# Nanobody mutations against bacterial 4a-hydroxytetrahydrobiopterin dehydratase

The target is bacterial 4a-hydroxytetrahydrobiopterin dehydratase: MKDEKWIERKYMFSDYLKGVEFVSEAAKLSEDHNHHPFILIQYKAVIITLSSWNAKGLTKLDFDLAKQFDELFLLNEKAIIRK

The starting nanobody, numbered sequentially rather than by an antibody scheme: DVQLVESGGGVVQPGGSLRLSCVASGYTGSFFAVGWYRQAPGKEREKVAHILFFGSTDYADSAKGRFTISRDESKNTVYLQMNSLRPEDTAAYYCRALLRGRLPFYWGQGTLVTVSS

Every complex described here is a computed model, and every binding outcome is a prediction rather than a measurement.

## Trial 1: V34->Y + F105->H

In the binder, CDR1 residue V34 only grazes target L75, while CDR3 residue F105 rests against target E71 and L72. The mutant ranks far lower, so the starting nanobody remains the working design.

Y34 stays at the margin of the interface. H105 hydrogen-bonds to target E71 but gives up L72. A polar ring may be a poor substitute on this partly hydrophobic surface, though the bulky tyrosine could also strain the nanobody's fold.

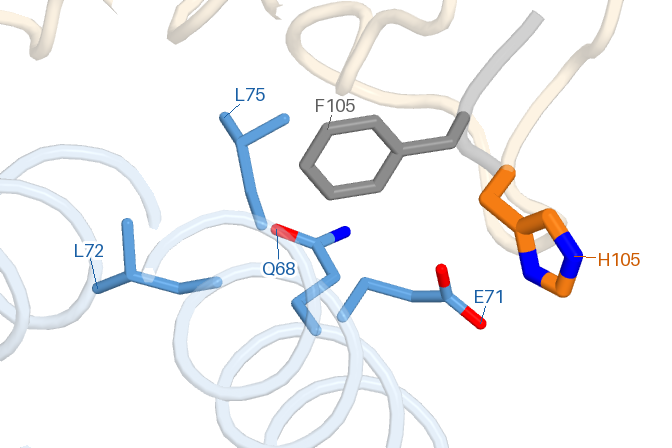
F105->H, with the old side chain in gray, the new one in orange, and target Q68, E71, L72 and L75 in blue. Each close-up shows one of several predicted models, with close polar atoms joined by dashes; some don't hold up in repeat predictions, and the text doesn't count them.

## Trial 2: A33->M + L52->S

A33 in CDR1 is just within reach of target L72 and L75, and L52 in CDR2 lies against target E21 and E25. This pair ranks far below the working design.

The model finds no reliable placement for the mutant, so its contacts are unknown. Methionine may crowd the target helix, or serine may remove useful packing.

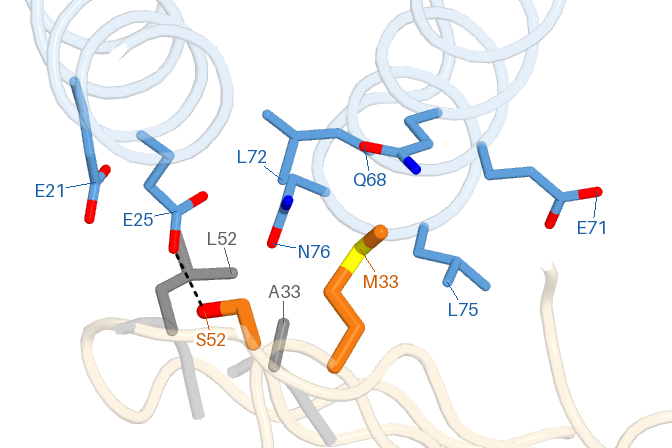
L52->S and A33->M near target E21, E25, L72, L75 and N76.

## Trial 3: F53->Y + L103->I

F53 in CDR2 leans on target K28 and makes a backbone hydrogen bond to E25. L103 in CDR3 contacts target H33, D64 and Q68, with its backbone bonded to Q68. The result ranks higher and becomes the working design.

Y53 repeats the contacts of phenylalanine. I103 keeps the backbone bond but now packs only against target D64, and binder F105 loses target L72. These contacts do not explain the gain; branched isoleucine might steady the loop, but neither mutation is tested alone.

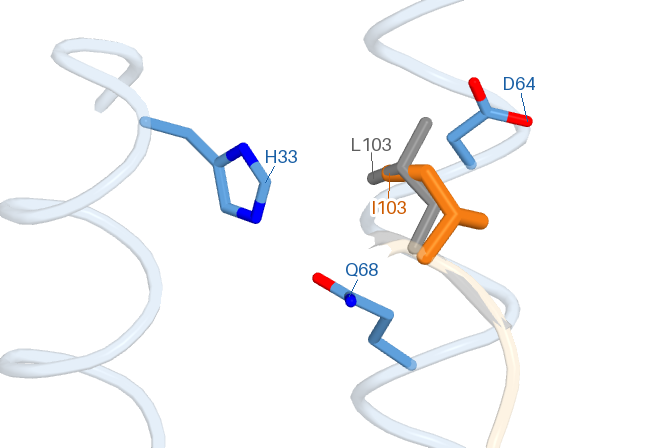
L103->I beside target H33, D64 and Q68.

## Trial 4: H50->L + L52->I

Within CDR2, H50 sits against target L75 and N76, and L52 against target E21 and E25. With both replaced, the design ranks far lower.

No dependable complex emerges. Leucine lacks the histidine's flat ring and its capacity to hydrogen-bond, seen with the backbone of target L75 in the starting model. Isoleucine's different branching may also fit poorly at position 52.

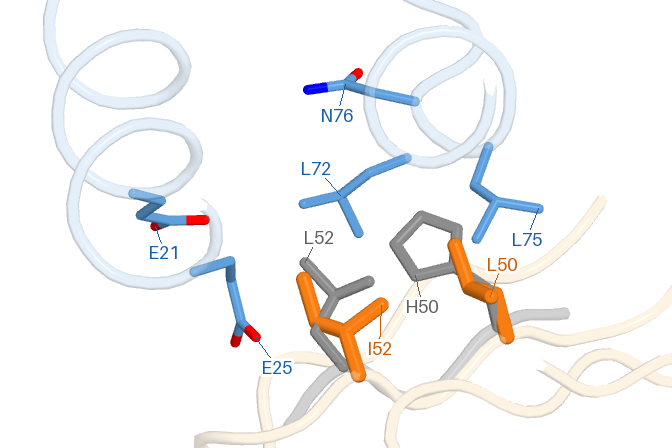
L52->I and H50->L with target E21, E25, L72, L75 and N76.

## Trial 5: L98->F + F105->L

Two CDR3 residues exchange side chains: L98, which touches target L29, and F105, which touches target E71. The swap ranks lower.

F98 leaves target L29 for E71 and L72, while L105 stays on E71. The overall composition is unchanged, which suggests that the position of the aromatic ring matters more than hydrophobicity alone.

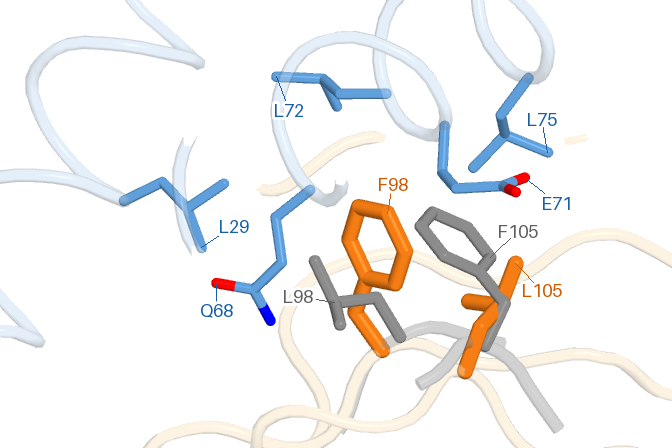
L98->F and F105->L among target L29, Q68, E71, L72 and L75.

## Trial 6: S56->G + R102->F

S56 in CDR2 hydrogen-bonds to target E21, and R102 in CDR3 bonds through its backbone to target Q68. The ranking is essentially unchanged, and neither mutation is carried forward.

G56 loses the hydrogen bond, whereas F102 preserves the backbone contact. The side chain at 102 appears to contribute little, and the serine's bond may be dispensable, unless the two changes offset each other.

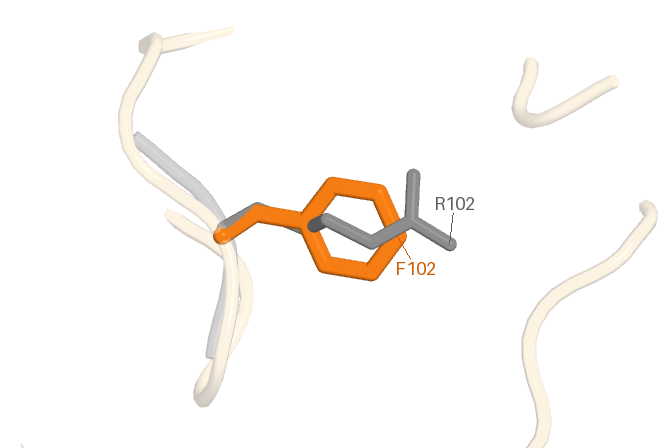
R102->F, with no target residue near enough to be drawn.

## Trial 7: Y53->I + F54->D

Both of these CDR2 aromatics contact target K28 and make backbone bonds to E25, and F54 also covers target S24 and E25. Replacing them gives a design that ranks far lower.

The backbone bonds survive, and I53 lies against target E25 and K28. D54, however, loses the ring's packing and brings a negative charge close to target E21 and E25. Repulsion from this acidic patch is a likely contributor.

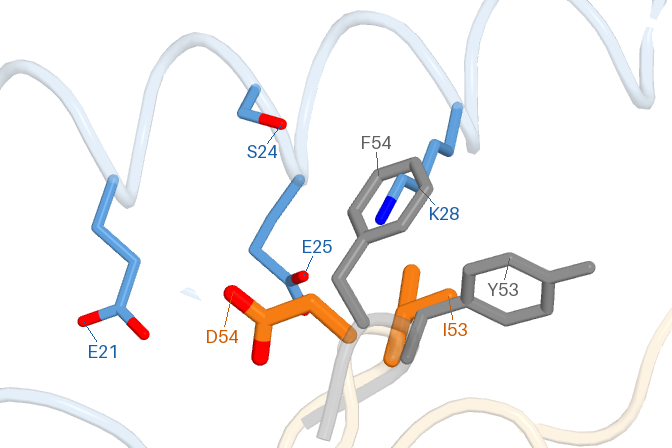
F54->D and Y53->I facing target E21, S24, E25 and K28.

## Trial 8: Y53->F + L98->D

Binder Y53 meets target E25 and K28, while L98 rests on target L29. The variant ranks far lower.

Its position on the target is uncertain. Phenylalanine is already accommodated at 53 in the starting design, so suspicion falls on D98, which would put a charge where a hydrophobic contact had been.

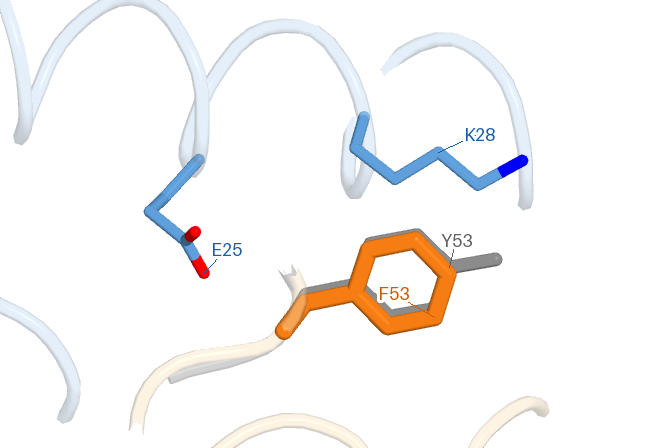
Y53->F next to target E25 and K28.

## Trial 9: Y53->V + L98->Y

These mutations replace the binder ring lying on target K28 and the leucine touching target L29. Against the working design, the pair ranks far lower.

The modelled complex is too uncertain to supply contacts. Valine may cover too little of the lysine's long side chain, and tyrosine may be too large or polar for position 98.

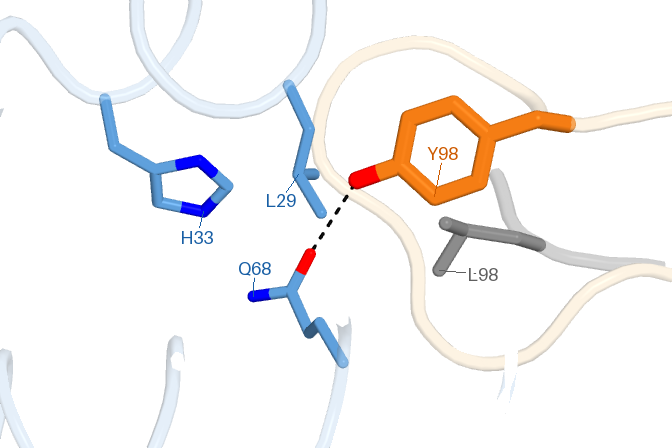
L98->Y near target L29, H33 and Q68.

## Trial 10: S56->R + I103->L

Binder S56 hydrogen-bonds to target E21. I103, here returned to its starting identity, contacts target D64 and bonds through its backbone to Q68. This combination ranks lower.

R56 forms a salt bridge with target E21, but binder L52 loses its contact with that glutamate. L103 regains packing against target H33 and Q68. Added contacts are evidently not enough: arginine may disturb the neighboring packing, or isoleucine may suit position 103 better, as trial 3 also hints.

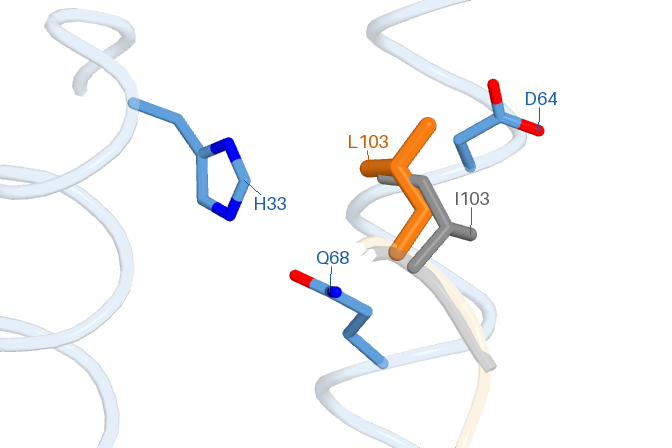
I103->L alongside target H33, D64 and Q68.

## Trial 11: L52->S + L98->I

Two binder leucines change, L52 against target E21 and E25 and L98 against target L29. The mutant ranks far lower.

S52 hydrogen-bonds to target E21, and I98 spreads across target L29, Q68, E71 and L72. Elsewhere, the backbone bonds from binder F54 to target E25 and from binder I103 to target Q68 disappear, and binder K64 approaches the like-charged target K78. The nanobody seems to shift at the expense of its backbone anchors.

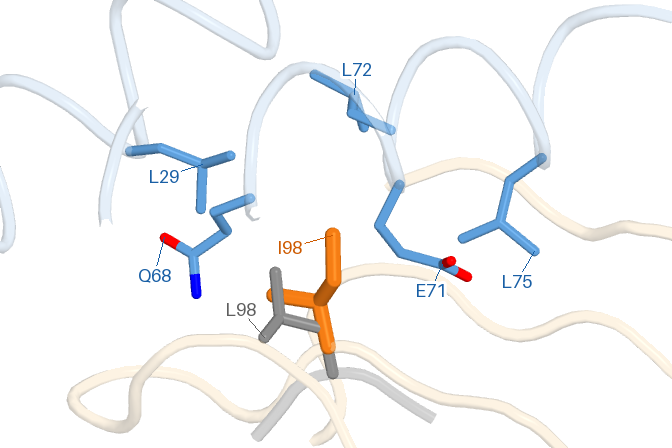
L98->I with target L29, Q68, E71, L72 and L75.

## Trial 12: L52->F + Y53->H

In CDR2, L52 lies across target E21 and E25, and Y53 engages target E25 and K28. The new design ranks lower.

H53 retains the tyrosine's contacts. F52 keeps target E25 but trades E21 for L72, L75 and N76, and binder K47 gains packing against L75. The larger residue may wedge between the target helices less comfortably than leucine, although histidine could share the cost.

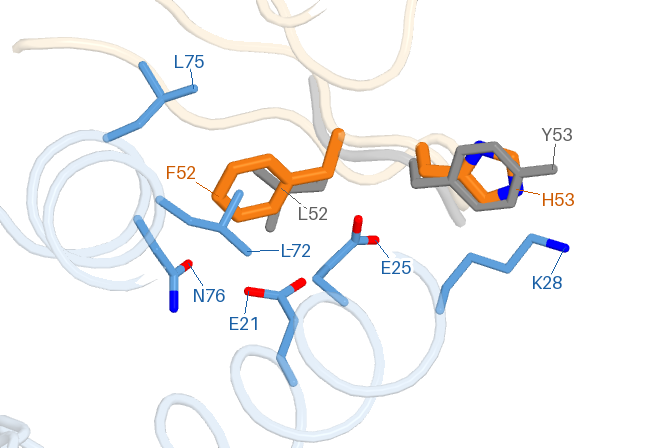
L52->F and Y53->H beside target E21, E25, K28, L72, L75 and N76.

## Trial 13: A33->M + F54->N

Binder A33 lightly brushes target L72 and L75, while F54 covers target S24, E25 and K28. Together the mutations rank far lower.

The model cannot settle on a binding arrangement. This echoes trial 2 and is consistent with limited room at position 33, but losing the ring at 54 could be enough by itself.

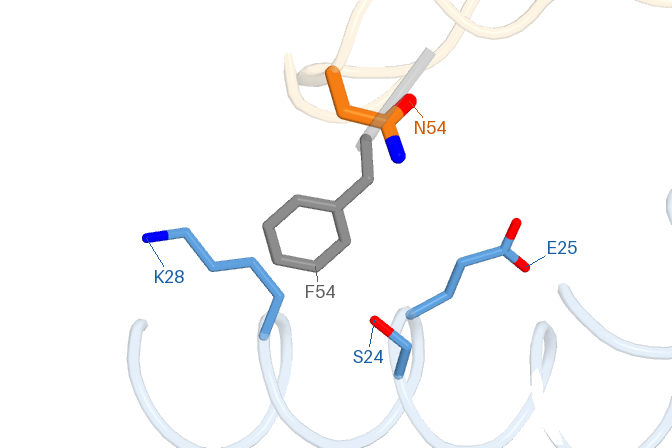
F54->N opposite target S24, E25 and K28.

## Trial 14: Y53->K + F105->L

The binder rings being replaced rest on target K28 (Y53) and target E71 (F105). This design ranks far lower.

No trustworthy placement is predicted. K53 would bring a positive charge toward target K28, which already has binder R100 nearby. L105 may add to the penalty, since it also appears in the lower-ranked swap of trial 5.

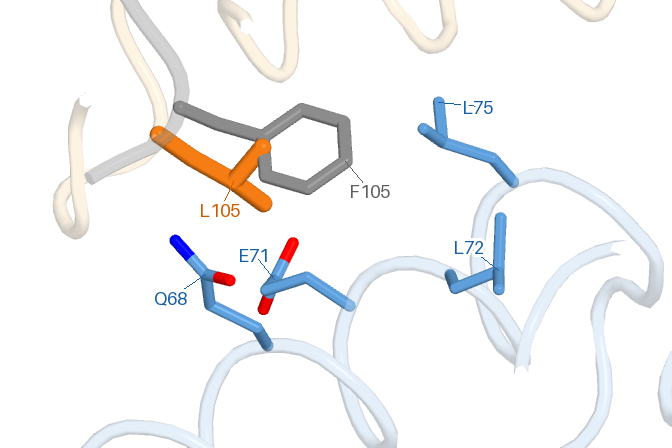
F105->L near target Q68, E71, L72 and L75.

## Trial 15: Y53->F + R96->G

Binder Y53 contacts target E25 and K28, and R96 in CDR3 forms a salt bridge with target E71. The pair ranks higher, and both mutations enter the working design.

F53 keeps the same contacts. G96 gives up the salt bridge and scarcely reaches target L75, but binder A33 and F105 now press against that leucine, and binder L98 moves from target L29 to L72. Removing the long arginine plausibly lets these hydrophobic surfaces close together, though its effect is not tested apart from the reversion at 53.

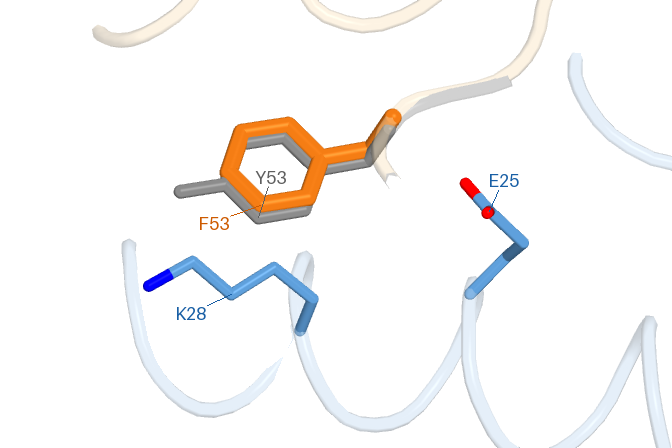
Y53->F with target E25 and K28.

## Trial 16: F54->Y + S56->A

In CDR2, F54 spans target S24, E25 and K28, and S56 hydrogen-bonds to target E21. The variant ranks far below the working design.

Y54 holds its backbone bond to target E25 but no longer packs against it, and A56 cannot bond to E21. Because losing the serine has little apparent cost in trial 6, the added hydroxyl at 54 is the likelier cause. The contact changes are modest for so large a drop.

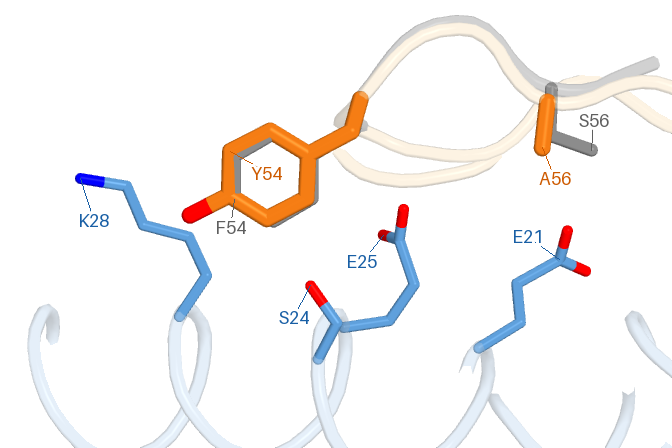
F54->Y and S56->A facing target E21, S24, E25 and K28.

## Trial 17: G35->S + F54->W

G35 in CDR1 makes only a glancing contact with target L75, and binder F54 lies over target S24, E25 and K28. The result ranks far lower.

There is no reliable complex to inspect. Tryptophan may overfill the phenylalanine's site, or a side chain at 35 may obstruct the approach to target L75.

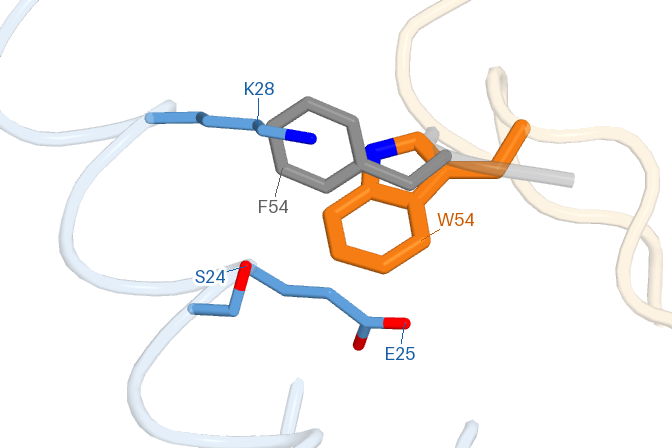
F54->W beside target S24, E25 and K28.

## Trial 18: F54->I + I103->Y

Binder F54 covers target S24, E25 and K28, while I103 meets target D64 and Q68. With these mutations the design ranks far lower.

Y103 hydrogen-bonds to target H33 and nestles against H33, L61, D64 and Q68. I54 leaves target S24 and K28 for E21, and binder D58 loses its salt bridge with target K18. Disruption around CDR2 probably outweighs anything the tyrosine adds.

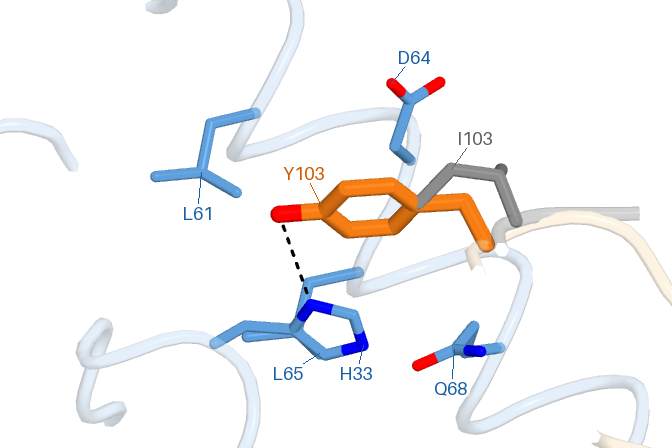
I103->Y among target H33, L61, D64, L65 and Q68.

## The final design: R96->G + L103->I

The highest-ranked design comes from trial 15: DVQLVESGGGVVQPGGSLRLSCVASGYTGSFFAVGWYRQAPGKEREKVAHILFFGSTDYADSAKGRFTISRDESKNTVYLQMNSLRPEDTAAYYCGALLRGRIPFYWGQGTLVTVSS

It ranks higher than the starting nanobody, and its interface is predicted with confidence. Position 53 has returned to phenylalanine, leaving G96 and I103 as the only differences.

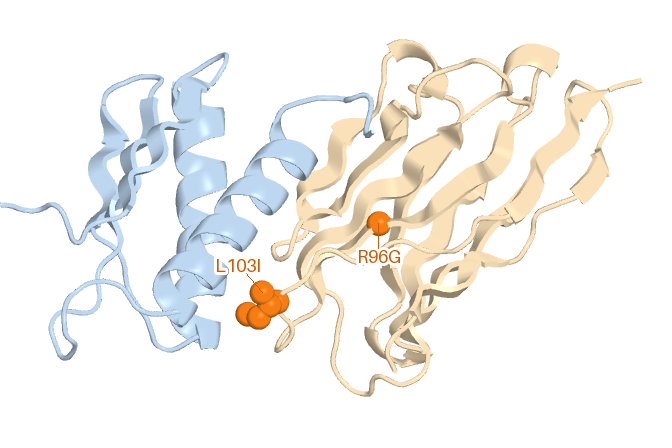
The final complex, with the target in pale blue, the binder in pale orange and the side chains that differ from the start as orange spheres.

## What this target wants from a binder

The predictions favor hydrophobic CDR2 side chains lying along the target helix that carries E21, S24, E25 and K28, despite its charges. The preferred binder residues are leucine at 52, phenylalanine or tyrosine at 53, and phenylalanine at 54, with the backbones of 53 and 54 bonded to target E25. Every variant that replaces L52 or F54 ranks lower, although each carries a second mutation.

Around target L72 and L75, the models favor close packing by binder A33, H50, L98 and F105, with small residues at 35 and 96. Binder I103 sits against target D64, and the backbones of 102 and 103 hold target Q68. Salt bridges from binder D58 to target K18 and from binder R100 to target D32 flank the interface, while the side chain at 102 appears free to vary.

The predictions argue against acidic residues at binder positions 54 and 98, lysine at 53, and extra bulk at 33, 54 or 98. A new salt bridge or a longer set of contacts does not by itself improve predicted binding. The favored designs preserve the fit of the hydrophobic side chains and the backbone hydrogen bonds of CDR2 and CDR3.